Designing a minibinder against a Lichenibacterium DUF4926 protein

A tyrosine on a strand stands out at this site, with acidic side chains nearby. The target is a DUF4926 domain-containing protein from Lichenibacterium, possibly just one domain of it. All structures and binding outcomes here are computed, and none comes from an experiment.

Target sequence: MNAPVFTYPFKEAEPATFANLDLVRVLHAVVTDEEEVVISGSLGTVVAVYGAGKAYEVEFEVGLATIYAADLVKA

Starting binder sequence: SRAVEELRELHKEVKRAARELAQFESEAADRLIEEVIPFDDRVKRVFQDVRENGVSPEAVAEARRLIAEARDLIRRLRALTEELAAQ

The 87-residue binder meets that tyrosine, the target's Tyr50, with its first two helices. Each round makes one or two swaps in the best design so far, initially the starting binder.

Do K15R and D40S together leave predicted binding better or worse? The binder's Lys15, in helix 1, forms salt bridges with the target's Asp33 and Glu57 and a hydrogen bond to Thr66. Its Asp40, in helix 2, sits near the like-charged target Asp33. Far worse, and no reliable bound arrangement emerges. Arginine's broad tip may not fit where lysine does, but this round cannot separate the swaps.

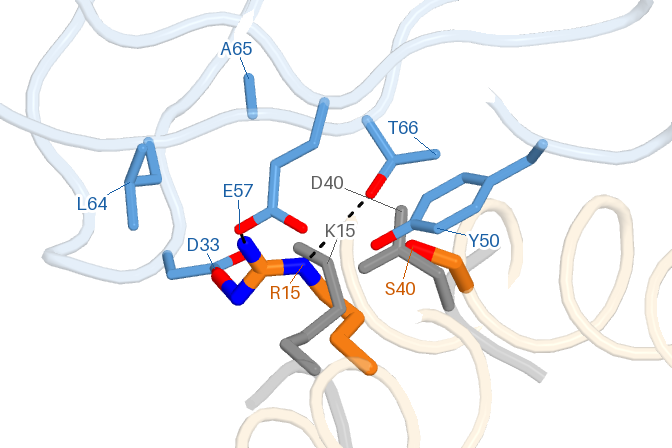
K15R and D40S near the target's Asp33, Glu57 and Thr66, with old side chains gray, new ones orange and target residues blue. These views use one predicted model apiece and draw its polar contacts as dashes; the discussion ignores those that don't recur across predictions.

How should a variant with D30H and E34Q rank in predicted binding? In helix 2, the binder's Asp30 grazes the target's Gly51 and Ala52, while Glu34 rests against Gly51 and Lys54. Far below the starting design. His30 settles on Ala52, but Gln34 only brushes Gly51. Losing negative charge near the target's Lys54 may be the cost, though either swap could be responsible.

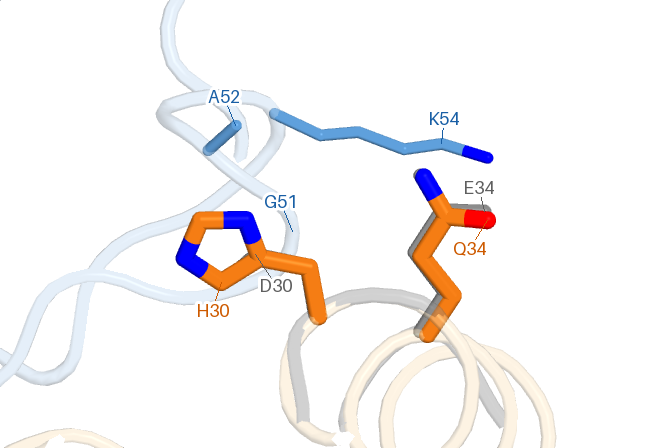
D30H and E34Q beside the target's Gly51, Ala52 and Lys54.

Is the D72E variant predicted to be a stronger binder? The binder's Asp72 lies in helix 3, with no lasting target contact. No, about equivalent, so the starting design stays. Glu72 also remains clear of the target, and keeping the same charge away from the interface probably changes little.

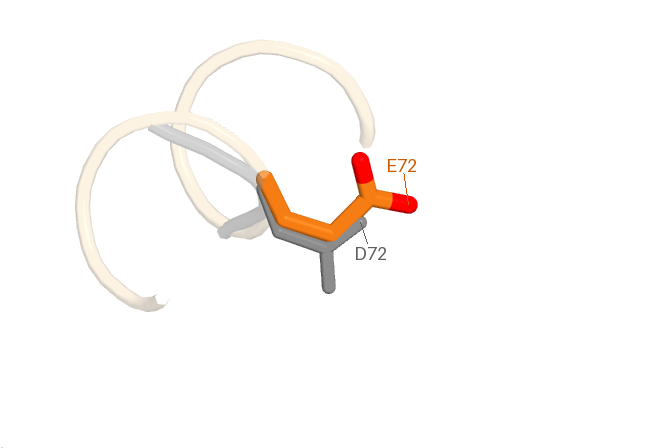
D72E, with no target residue near enough to draw.

Does H11R make modelled binding better or worse? The binder's His11, in helix 1, leans on the target's Asp33. Neither; it looks about equal, and the swap is not kept. Arg11 holds that contact and adds a salt bridge to Asp33, while the binder's Ala22 loses the target's Tyr50. The binder's Lys15 and Lys44 already pair with Asp33, so another positive partner may add little.

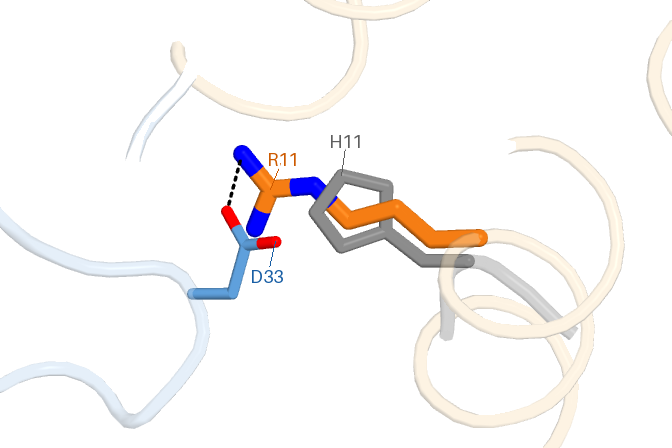
H11R next to the target's Asp33.

Where should A22F rank in predicted binding? The binder's Ala22, in helix 1, sits against the target's Tyr50. Far below the starting design. Phe22 lies on the target's Asn20, Ala48 and Val49 instead, the binder shifts, and its Arg19 loses a salt bridge to the target's Glu57. The ring seems too large for the space beside Tyr50.

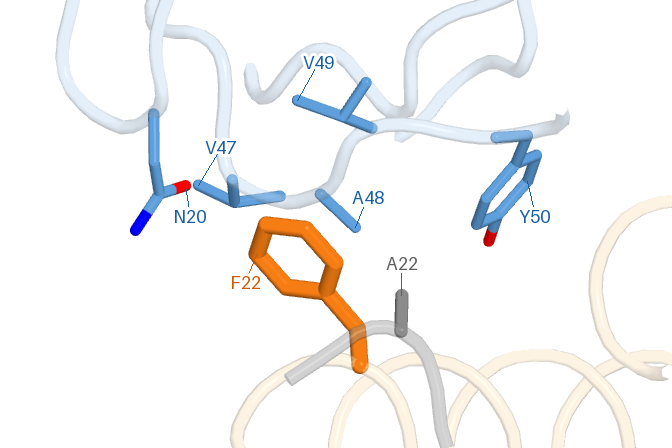
A22F among the target's Asn20, Ala48, Val49 and Tyr50.

Are R19Y and F47L together expected to give a stronger binder? In helix 1, the binder's Arg19 touches the target's Ala48 and forms a salt bridge with Glu57. In helix 2, its Phe47 just reaches the target's Glu35. Yes, stronger, and both swaps enter the best design so far. Tyr19 gives up the salt bridge and covers the target's Val47 and Ala48, Leu47 still only skims Glu35, and the binder's Lys15 now also presses against the target's Asp33. An aromatic ring plausibly suits that nonpolar patch, but neither swap is tested alone.

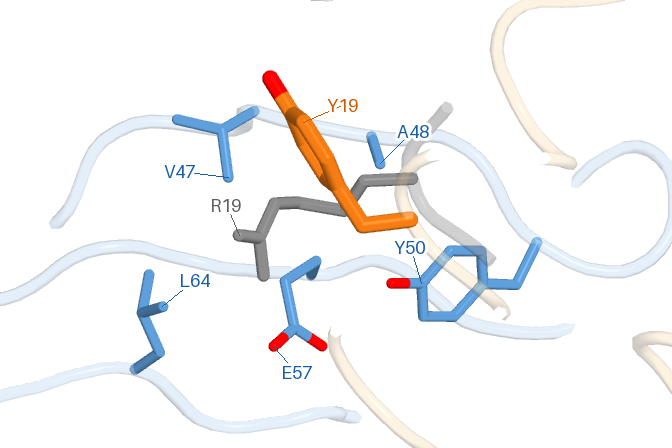
R19Y by the target's Val47, Ala48 and Glu57.

Do K15N and I37E leave predicted binding better or worse? The binder's Lys15 engages the target's Asp33, Glu57 and Thr66, while Ile37, in helix 2, nestles among the target's Tyr50, Lys54, Ala55 and Tyr68. Far worse, with no dependable placement of the binder. Asparagine cannot form lysine's salt bridges, and glutamate brings charge into a largely nonpolar patch. Either could account for the loss.

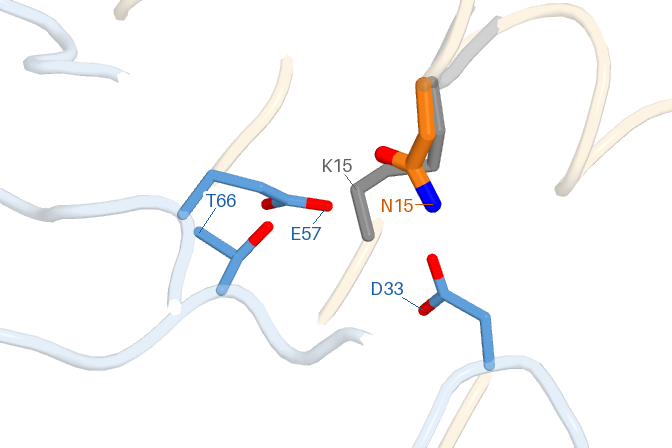
K15N laid onto the earlier design's pose, near the target's Asp33, Glu57 and Thr66.

How should R42E rank in computed binding? The binder's Arg42, in helix 2, has no persistent contact with the target. Below the best design so far. Glu42 has none either. Elsewhere, the binder's Glu34 gains a salt bridge to the target's Lys54, while Ile37 loses touch with that lysine. These contacts do not clearly explain the drop; a more negative binder may be less suited to an acidic target.

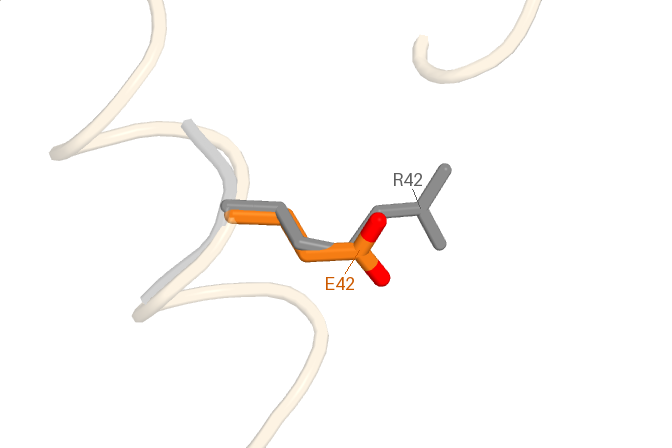
R42E, with no target residue close enough to show.

Is the D40L variant predicted to bind more strongly? The binder's Asp40 sits close to the target's Asp33, where like charges might repel. No, far more weakly, and the model cannot place the binder with confidence. Leucine may be a poor neighbor for the charged groups here, or Asp40 may help position the binder's nearby lysines. The earlier variant containing D40S also fared badly, though with a second swap.

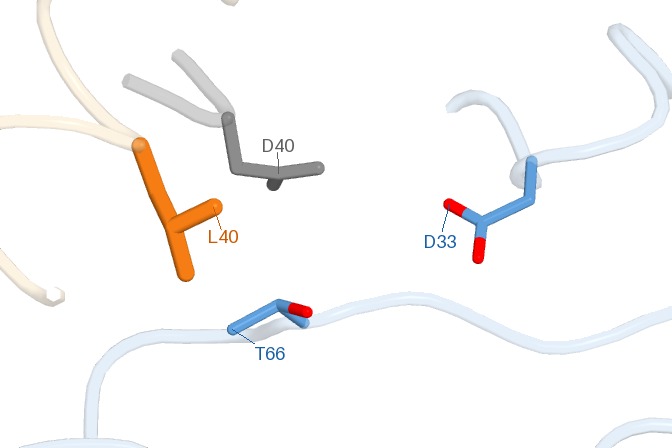
D40L near the target's Asp33 and Thr66.

Does I33T make predicted binding better or worse? The binder's Ile33, in helix 2, lies against the target's Tyr50. Far better, and Thr33 joins Tyr19 and Leu47 in the best design so far. Threonine keeps the Tyr50 contact and adds a hydrogen bond to the backbone of the target's Gly51. The binder's Ala18 gains contact with Tyr50, its Asp30 meets the target's Ala52 and its Glu34 forms a salt bridge with Lys54, although Tyr19 leaves the target's Ala48. A smaller side chain with a hydroxyl probably lets the helix seat more closely against this loop.

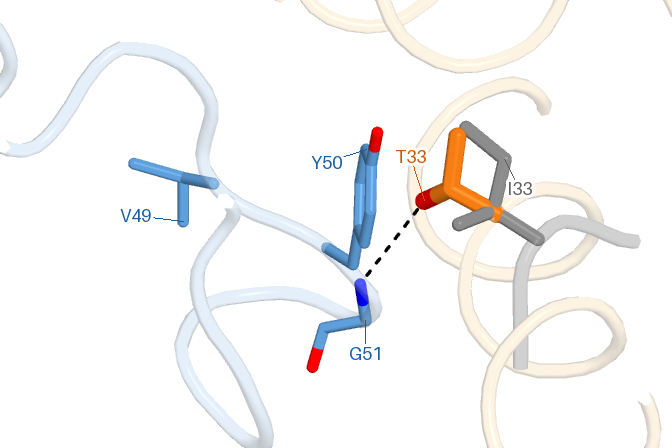
I33T beside the target's Val49, Tyr50 and Gly51.

Where should A18L rank in modelled binding? The binder's Ala18, in helix 1, rests on the target's Tyr50. Below the best design so far. Leu18 still touches Tyr50 and the binder's Tyr19 regains the target's Ala48, but His11 comes away from the target's Asp33. The extra bulk may nudge helix 1 out of place.

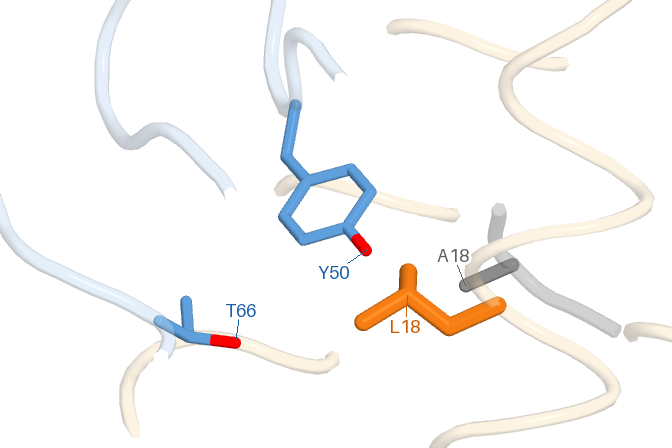
A18L near the target's Tyr50 and Thr66.

Is the T33M variant expected to be a stronger binder? The binder's Thr33 touches the target's Tyr50 and hydrogen bonds to the Gly51 backbone. No, far weaker. Met33 keeps Tyr50 but lacks the hydrogen bond. The binder's Glu34 loses the target's Gly51 and its Ile37 loses Lys54, while Tyr19 recovers the target's Ala48. Like isoleucine, methionine is larger and has no hydroxyl, which likely explains why both trail threonine.

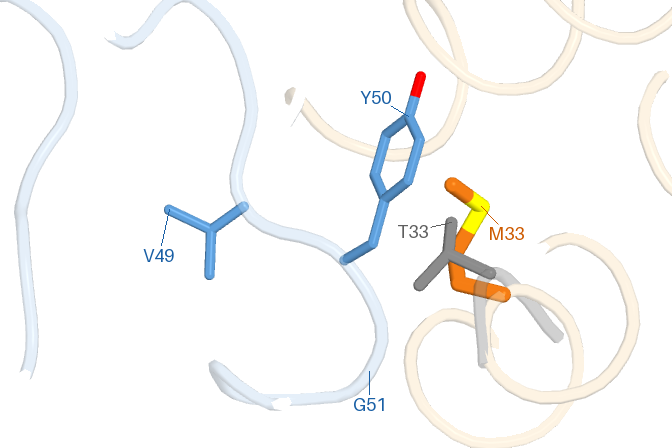
T33M beside the target's Val49, Tyr50 and Gly51.

Do T33I and D41N leave computed binding better or worse? The binder's Thr33 contacts the target's Tyr50 and Gly51, while Asp41, in helix 2, lies against the target's Tyr68 and hydrogen bonds to it. Far worse. Ile33 keeps only Tyr50, and Asn41 keeps only the hydrogen bond. The binder's Ala18 and Ile37 both lose Tyr50, and Tyr19 trades the target's Val47 for Ala48. Undoing the earlier threonine gain could be enough to explain this, so the effect of D41N remains uncertain.

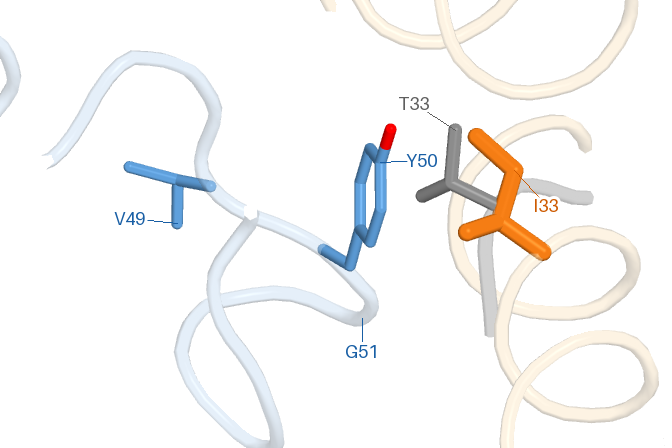
T33I by the target's Val49, Tyr50 and Gly51.

How should K15R on its own rank in predicted binding? The binder's Lys15 still bridges the target's Asp33 and Glu57 and hydrogen bonds to Thr66. Far below the best design so far, with no trustworthy bound structure. Arginine preserves the charge, so the site appears to need lysine's slim chain and compact tip as well. This swap could by itself account for the first round's result.

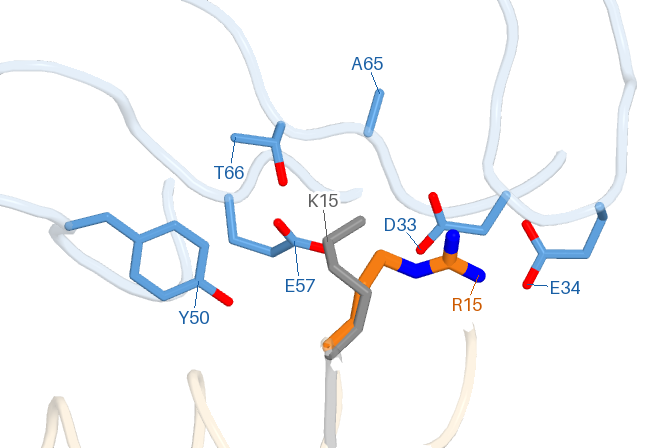
K15R laid onto the earlier design's pose, near the target's Asp33, Glu57 and Thr66.

Is the A18F variant predicted to be a stronger binder? The binder's Ala18 offers the target's Tyr50 just a methyl group. No, far weaker. Phe18 still contacts Tyr50, and the binder's Tyr19 picks up the target's Ala48. The contacts alone do not explain the loss, but the decline from alanine to leucine to phenylalanine suggests a tight space.

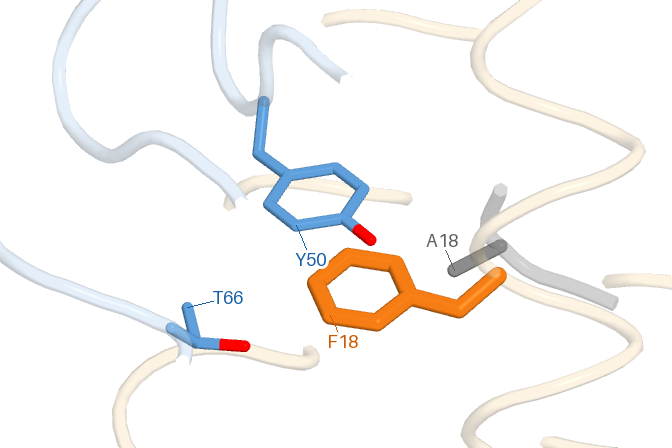
A18F near the target's Tyr50 and Thr66.

Do D30N and L47K make expected binding better or worse? In helix 2, the binder's Asp30 rests on the target's Ala52, and Leu47 hardly reaches Glu35. Neither; it looks about equal, and neither swap is carried forward. Asn30 stays on Ala52, while Lys47 lies against Glu35 and hydrogen bonds to the backbone of the target's Asp33. The binder's Lys15 fits less snugly against Asp33 but keeps its salt bridges. Both positions may be tolerant, or the effects may cancel.

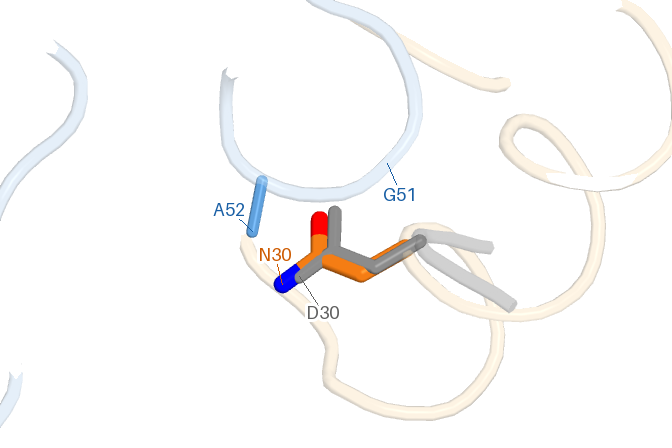
D30N beside the target's Gly51 and Ala52.

Where should a variant with I37M and K44M rank in predicted binding? The binder's Ile37 touches the target's Tyr50, Lys54, Ala55 and Tyr68. Its Lys44, also in helix 2, forms a salt bridge with the target's Asp33 and a hydrogen bond to the Val31 backbone. Far below the best design so far. Met37 retains only Ala55 and Tyr68, Met44 merely rests on Val31, and the binder's Lys15 sits more loosely against Asp33. Losing isoleucine's branched shape or lysine's charge could each be costly, and their shares are unknown.

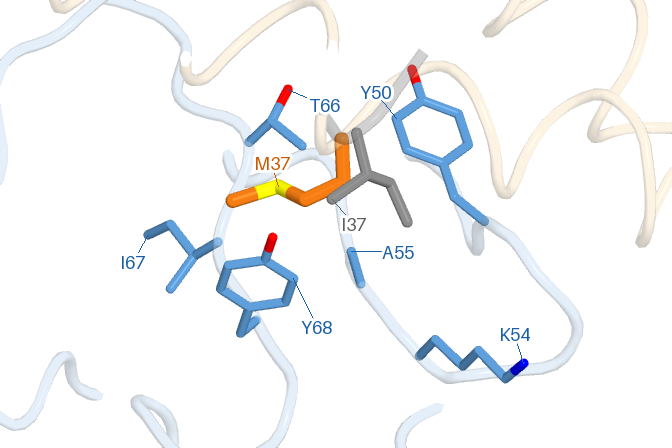
I37M among the target's Tyr50, Lys54, Ala55 and Tyr68.

The best design overall carries R19Y, I33T and F47L. It is predicted to bind far better than the starting design, with a confidently modelled interface.

Final binder sequence: SRAVEELRELHKEVKRAAYELAQFESEAADRLTEEVIPFDDRVKRVLQDVRENGVSPEAVAEARRLIAEARDLIRRLRALTEELAAQ

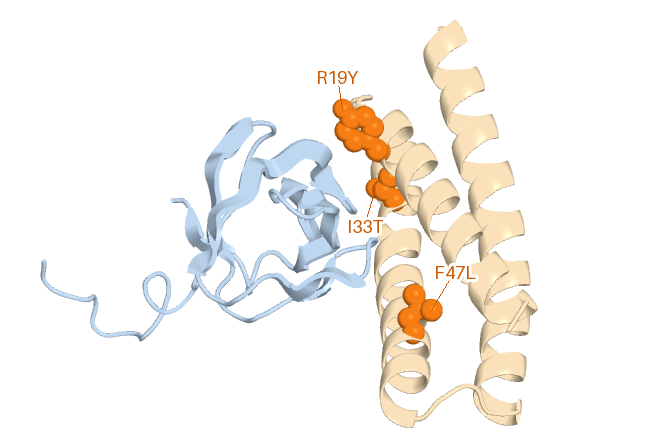
The final complex, with the target pale blue, the binder pale orange and side chains that differ from the start as orange spheres.

What does this target want from a binder? Around the target's Tyr50, the predictions favor small side chains: alanine at binder positions 18 and 22, and threonine at 33, whose hydroxyl can reach the target's Gly51 backbone. At the target's Asp33 and Glu57, they favor lysine specifically at binder position 15, with Asp40 left in place despite its charge.

Paired swaps give more tentative support to the binder's Tyr19 over the target's Val47, its branched Ile37 between the target's Tyr50 and Tyr68, its acidic Glu34 by the target's Lys54, and its Lys44 by the target's Asp33. The binder's Asp41 holds the target's Tyr68, but its own worth is unresolved, and the salt bridges from the binder's Arg8 and Arg51 to the target's Glu35 go untested.

The predictions argue against bulk beside the target's Tyr50, arginine at binder position 15, leucine at 40 and a charge reversal at 42. They also caution against trusting a new contact by itself, since the added salt bridge at binder position 11 brings no predicted gain.